A nanobody against a bacterial PglD N-terminal domain-containing protein

The starting design was a 113-residue nanobody that sat against a helical stretch of a bacterial PglD N-terminal domain-containing protein, with its CDR3 reaching over to a neighbouring strand and loops. All structures and changes in binding described here were computed, and none was checked by experiment.

Target sequence: MKKKVIIVGSGGLGREVYSWLTHEDSAYEPIGFISDDFSSLDKYDYPVKVIDSIANFKPIDNVSLIMAIMDPIGKKYVYDLLLSKGMVFDTFIHPTVVLGRNIIIGNGSVICPNCILTCDIQLGDGVFLNTATTLGHDVSIGDFSSLNGKVEVSGWVKISSVVTIGSRALILPKKKIGEGSTIGAGSVVVGNVKQNITVFGNPAKRI

Starting nanobody: QVQLQESGGGLVQPGGSLRLSCAASGTIISLSVMGWYRQAPGKERELVASINSGDETYYAESVEGRFTISRDNVKNTLYLQMNSLKPEDTAMYYCRDLRTRSWGQGTQVTVSS

Predicted complex (target, then binder):
Amino acid sequence: MKKKVIIVGSGGLGREVYSWLTHEDSAYEPIGFISDDFSSLDKYDYPVKVIDSIANFKPIDNVSLIMAIMDPIGKKYVYDLLLSKGMVFDTFIHPTVVLGRNIIIGNGSVICPNCILTCDIQLGDGVFLNTATTLGHDVSIGDFSSLNGKVEVSGWVKISSVVTIGSRALILPKKKIGEGSTIGAGSVVVGNVKQNITVFGNPAKRI
Amino acid sequence: QVQLQESGGGLVQPGGSLRLSCAASGTIISLSVMGWYRQAPGKERELVASINSGDETYYAESVEGRFTISRDNVKNTLYLQMNSLKPEDTAMYYCRDLRTRSWGQGTQVTVSS
């Protein structure tokens, strides 16, 4: 029997997470979305709907949540709000993900198809890794950070909490990425990134 | 390793008050989501109150207006002030760190004449 889950967020990422959860051999059955936009699915063909707002949603016995909000700050707020109401978030790892030795992944994380996590890696709570992202050895990623698709994180990189990394960014070995920072898509990060700044380019520079 | 130690339970008459305490170690409660649960005999554990890192609070309808959750960030201690106690409040009360899913051992509250 498949475990019933509700997807938190109904935008493009929510719809993608629905597809990942409904793969042929999935242990999960998505039974609905919660979102502040009740009409967000109206123009699409989905067998489930937005069943409640995030603010009004109440726990359902034996139903867990899957996070599908991309923005780290908004994701953290919503995660803690729903926890405070007694709800439970599951971590979802797509079956195509390659996991090496000694991988620790916190609660409420989502690892999308074709990610490679090599070894000795620690991910916090609510971490999002979009499709085809690769993590080298000894990488750590703090709570609620979101990495987009095809990001390459080299070995010994330390990514802090609530960091956003755009698609196809490359982070060179041993770099530290500060809390609340943003790395623009396609950037090549050759030095440490301070907290709460945005960097972009090759080499990535503050903008 | 998260450790949560409840205290302050006991026997009290209807209409009375108790304050429960939960001393925490291995977690920083001001950065987490903390809650009090209770379990009456033969029933499931239920969330009665919670507080998040932004000091936003939640209360179950059955206790709202009578119970107050708070914390002392210096002592890393969570509190539940329970006023106007009723016999239906009789339960084992548990402290929980909802981020780590850790439970305390519980403290018994018995409300009877």

Residues are numbered sequentially along each chain, without an antibody numbering scheme. The nanobody's V33 lay against target D80, L83 and S84, while its L47 and Y58 rested on target K85. In CDR2, S50 fitted against target S84 and hydrogen-bonded to its backbone. In CDR3, L98 met target L83, and R99 formed salt bridges with target D80 and D143, although it also came near the positive charge of K76. R99 lay along target L83 and F144, and its backbone hydrogen-bonded to N107. The nanobody's R101 leaned on that same N107 and hydrogen-bonded to the backbone of target F89.

Trial 1 introduced S50L and R101Y into the nanobody, and the modelled interaction became far weaker. No reliable pose emerged, so the new contacts were unknown. Leucine has no hydroxyl to offer the backbone of target S84, and tyrosine may not reproduce arginine's bond to target F89. Either loss could have mattered.

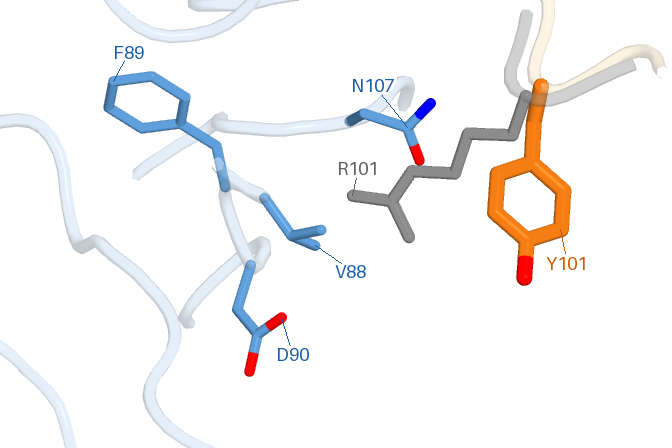
R101Y overlaid on the earlier pose, with the old side chain in gray, the new one in orange, and target V88, F89, D90 and N107 in blue. The close-ups each come from a single predicted structure, whose polar contacts are dashed; the text counts only contacts that most of the models share.

Trial 2 paired S50L with S53Q and was predicted to bind much worse than the start. This variant could not be placed with confidence either. S53 had only grazed target K76 and D80, so the lost hydrogen bond from S50 seemed the likelier cause, though the two mutations were not separated.

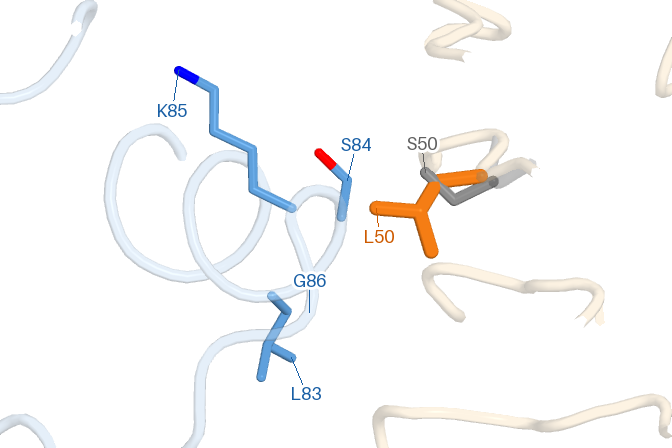
S50L overlaid on the earlier pose, beside target L83, S84, K85 and G86.

In trial 3, S50R with E56P was predicted to be severely damaging. The pose was uncertain, but arginine may have been too long for the place serine occupied against target S84. E56 had made only glancing contact with target Y77, yet proline restricts the backbone and could have reshaped CDR2.

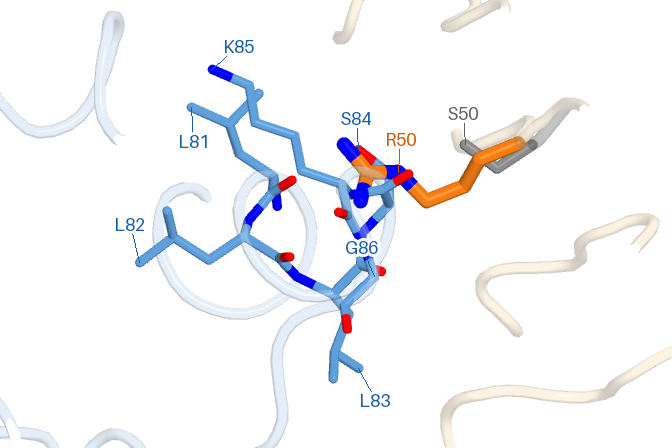
S50R overlaid on the earlier pose, with target residues L81 through G86.

Trial 4 combined N52T, L98M and R99Y, and the modelled interaction got stronger. N52 had lacked a steady partner, whereas T52 rested on target D80. M98 kept the contact with target L83. Y99 gave up arginine's salt bridges but hydrogen-bonded to target D80, lay against Y79, D80, L83 and F144, and retained the backbone bond to N107. A neutral aromatic ring plausibly suited this partly hydrophobic patch and avoided repulsion from target K76, though no single mutation could be credited. All three were carried forward.

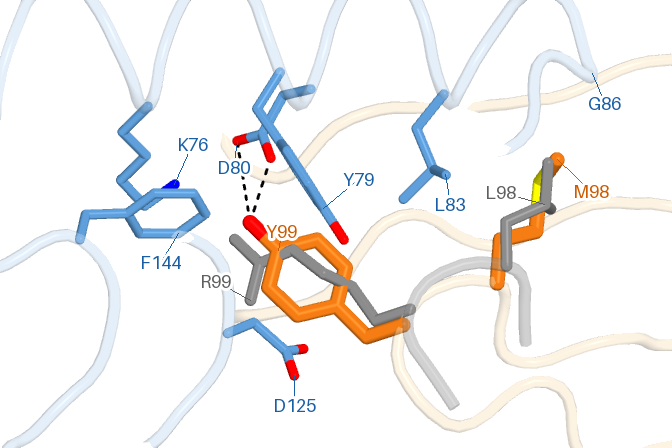
R99Y and L98M among target K76, Y79, D80, L83, G86, D125 and F144.

With M98Q and R101Q, trial 5 was predicted to bind far worse than the best design so far. It gave no dependable pose. Glutamine at 98 would offer a polar amide to the hydrophobic target L83, while at 101 it might fall short of the F89 backbone that arginine had reached.

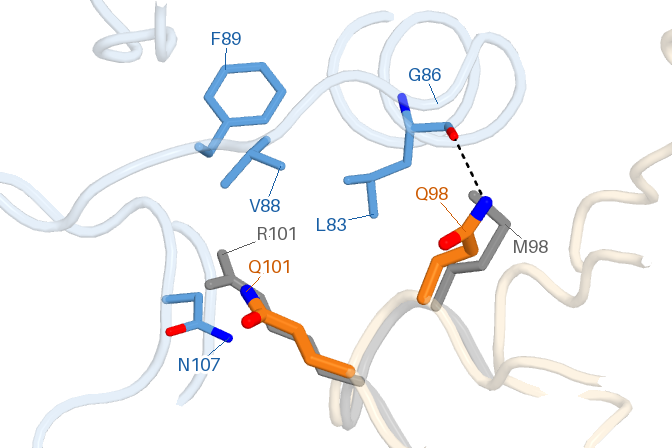
R101Q and M98Q with target L83, G86, V88, F89 and N107.

Trial 6 made three CDR2 mutations, S50D, S53F and E56L, which greatly weakened the modelled interaction. In the best design so far, S53 hydrogen-bonded to target K76, something a phenylalanine side chain cannot do. Aspartate would also put a charge where S50 met target S84, and leucine would alter the faint contact with target Y77. Without a trustworthy pose, these remained possible explanations.

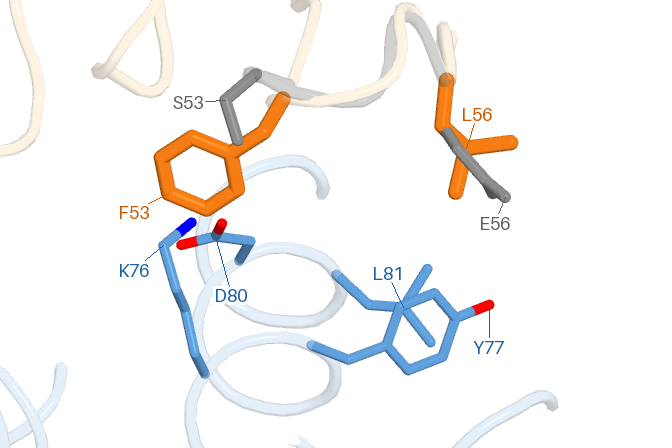
S53F and E56L overlaid on the earlier pose, near target K76, Y77, D80 and L81.

Y58Q and M98S, in trial 7, were predicted to be strongly damaging. Here the new contacts could be read: Q58 lay against target S84 where tyrosine had rested on K85, and S98 still touched target L83. Staying in contact was evidently not enough. A small polar serine probably covered the leucine less well than methionine, and glutamine lacked the broad face of an aromatic ring.

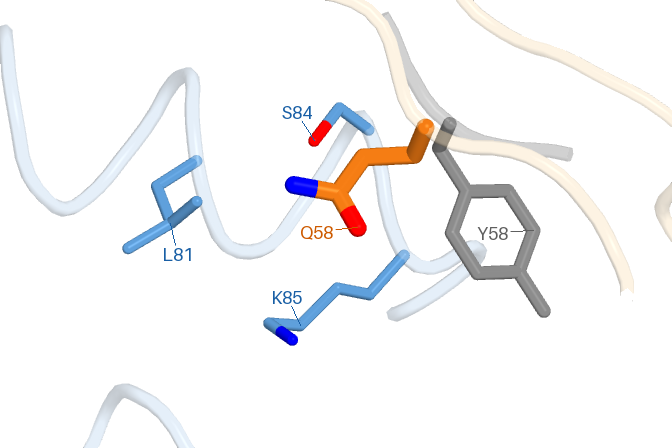
Y58Q beside target L81, S84 and K85.

Trial 8 brought in S32T and G54L and was predicted to bind better. Position 32 had no lasting contact with the target before or after. Glycine 54 had none either, but leucine reached target Y77. Hydrophobic packing against that ring was the most visible explanation, although an indirect effect of T32 could not be excluded. Both mutations joined the best design so far.

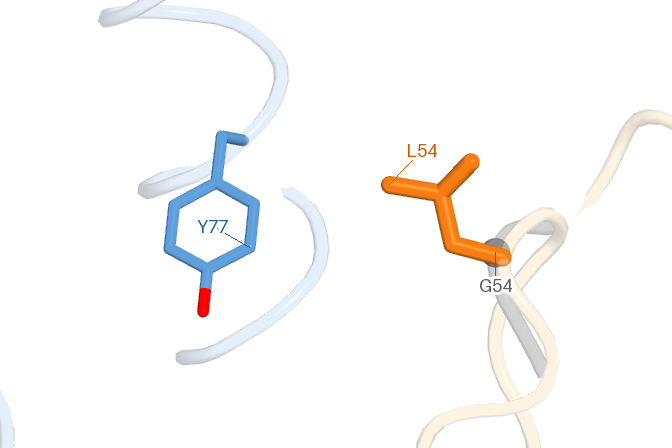
G54L beside target Y77.

Trial 9 tested T52S with R101H, and the modelled interaction weakened sharply. The nanobody's placement became uncertain. Both mutations shortened a contacting side chain: serine lacks a methyl group that may have helped T52 fit against target D80, and histidine might not span the distance to target F89 and N107.

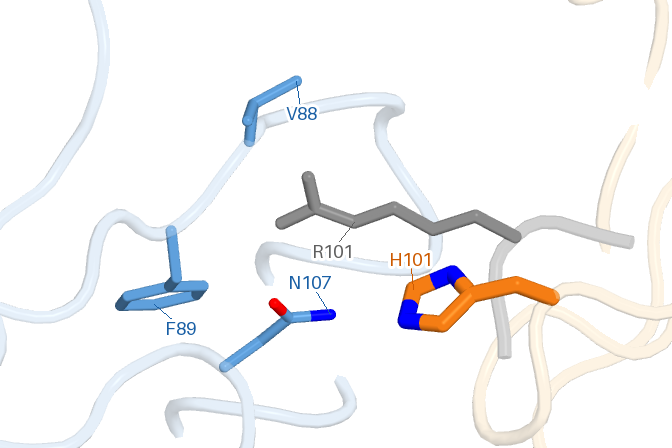
R101H with target V88, F89 and N107.

In trial 10, Y58D and Y99L produced a variant predicted to bind far worse. Y58 had by then been lying across target S84 and K85, while Y99 covered the patch around target Y79 and F144. The variant had no reliable pose, but removing both rings, along with the hydroxyl that bonded to target D80, probably cost both packing and polar contact.

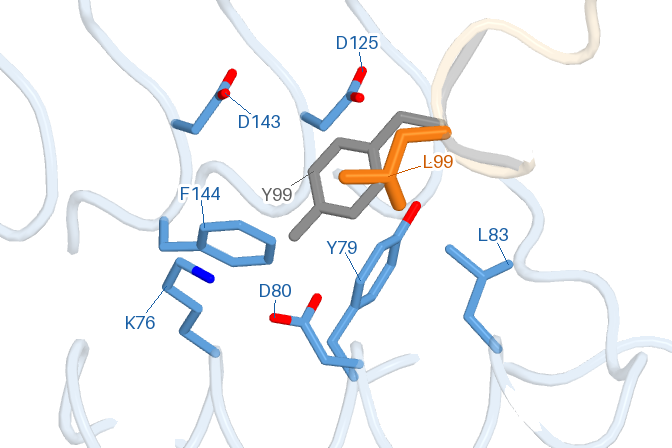
Y99L overlaid on the earlier pose, among target K76, Y79, D80, L83, D125, D143 and F144.

Trial 11 combined S50N with the reversion M98L, a pair predicted to be highly damaging. No convincing pose was found. Leucine at 98 had already sat against target L83 in the starting design, so suspicion fell mainly on S50N. Asparagine can form hydrogen bonds, but perhaps not with serine's geometry so close to the backbone of target S84.

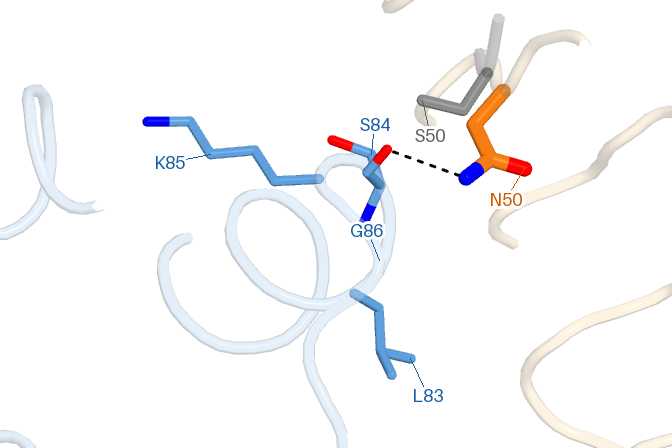
S50N with target L83, S84, K85 and G86.

T52K and Y58E followed in trial 12 and left the modelled interaction much weaker. The charges looked complementary, since T52 had touched target D80 and Y58 had touched target K85. However, there was no secure pose to support either salt bridge. The fit of a compact threonine and a flat ring may have been worth more than flexible charged groups, which are costly to remove from water.

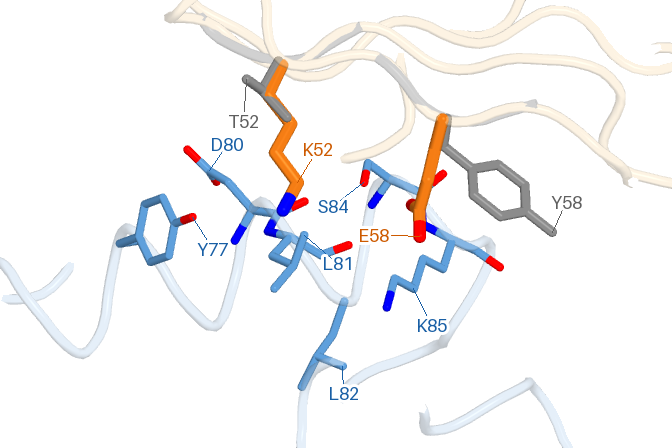
T52K and Y58E overlaid on the earlier pose, with target Y77, D80, L81, L82, S84 and K85.

Trial 13 introduced I28T and S53G, which together were predicted to be advantageous. Neither residue at 28 engaged the target steadily, and glycine at 53 gave up serine's marginal contact with target K76 and D80. Elsewhere, the nanobody's Y99 gained a hydrogen bond to target K76. The contacts at the mutated positions did not explain the gain, although glycine may have let the loops settle differently. Both mutations were kept.

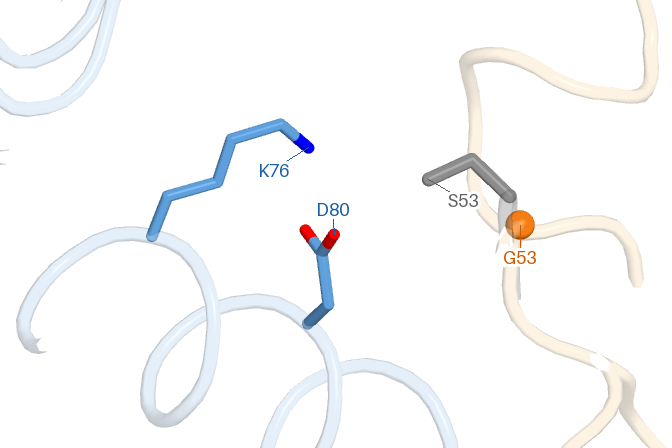
S53G near target K76 and D80.

With T52R and Y99L, trial 14 was predicted to bind much worse. It could not be positioned reliably. Arginine may have crowded the spot where T52 met target D80, and leucine could not replace the hydrogen bonds from Y99 to target K76 and D80.

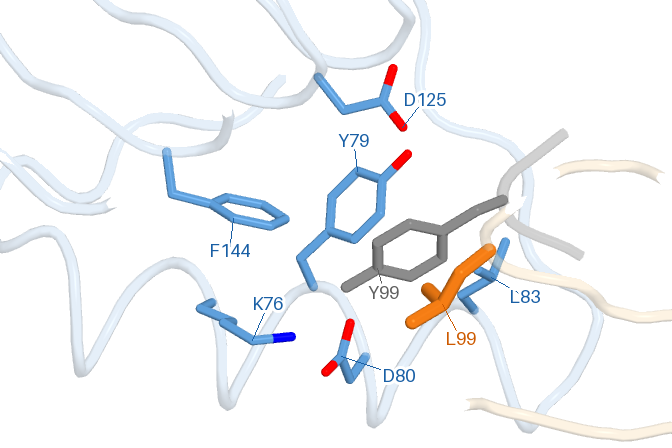
Y99L among target K76, Y79, D80, L83, D125 and F144.

Trial 15 combined L54F, Y58H and Y99R, and the set was predicted to be tolerated, with binding about unchanged. F54 still rested on target Y77, and H58 on target S84 and K85. R99 traded tyrosine's hydrogen bonds for a salt bridge to target D80 and stayed against L83 and F144, again close to the like charge of K76. Arginine thus looked workable in this company, which cautions against crediting trial 4 to tyrosine alone, although gains and losses here may have cancelled. These mutations were not carried forward.

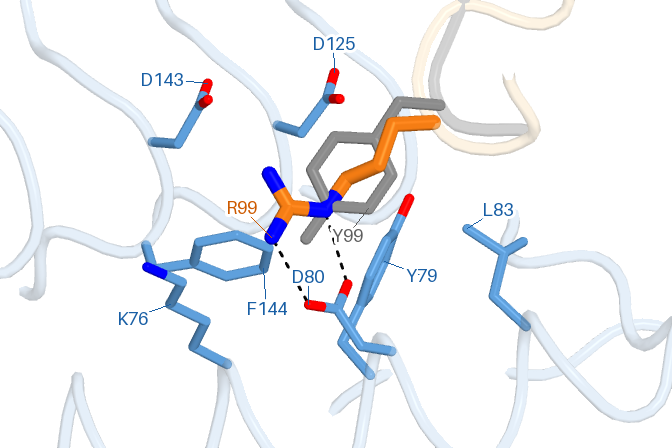
Y99R among target K76, Y79, D80, L83, D125, D143 and F144.

The best design overall came from trial 13 and carried I28T, S32T, N52T, S53G, G54L, L98M and R99Y. It was predicted to bind far better than the start, with a confidently modelled interface in which the unchanged E56 also lay against target Y77 and hydrogen-bonded to it.

Final nanobody: QVQLQESGGGLVQPGGSLRLSCAASGTTISLTVMGWYRQAPGKERELVASITGLDETYYAESVEGRFTISRDNVKNTLYLQMNSLKPEDTAMYYCRDMYTRSWGQGTQVTVSS

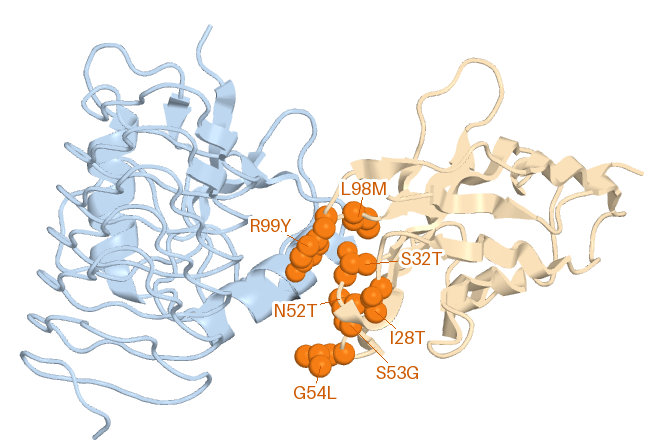
The whole final complex, with the target in pale blue, the nanobody in pale orange and the side chains that differ from the start as orange spheres.

The predictions favored a binder that covered the target's helical surface from K76 to K85 while holding on to F89 and N107. On the nanobody, that meant keeping V33 and L47 against the helix, with a small serine at 50 for the S84 backbone, a compact threonine at 52 against D80, a hydrophobic residue at 54 on Y77, and a ring at 58 over S84 and K85. In CDR3, they favored a nonpolar side chain at 98 for L83, tyrosine or possibly arginine at 99 to combine packing with a polar bond to D80, and arginine at 101 to reach F89. They disfavored variants that enlarged S50, replaced R101, put long positive side chains at 52 or acids at 58, made 98 polar, or placed leucine at 99. Because those mutations always came with others, each warning was an inference, best supported where the pattern recurred, as it did at S50 and R101.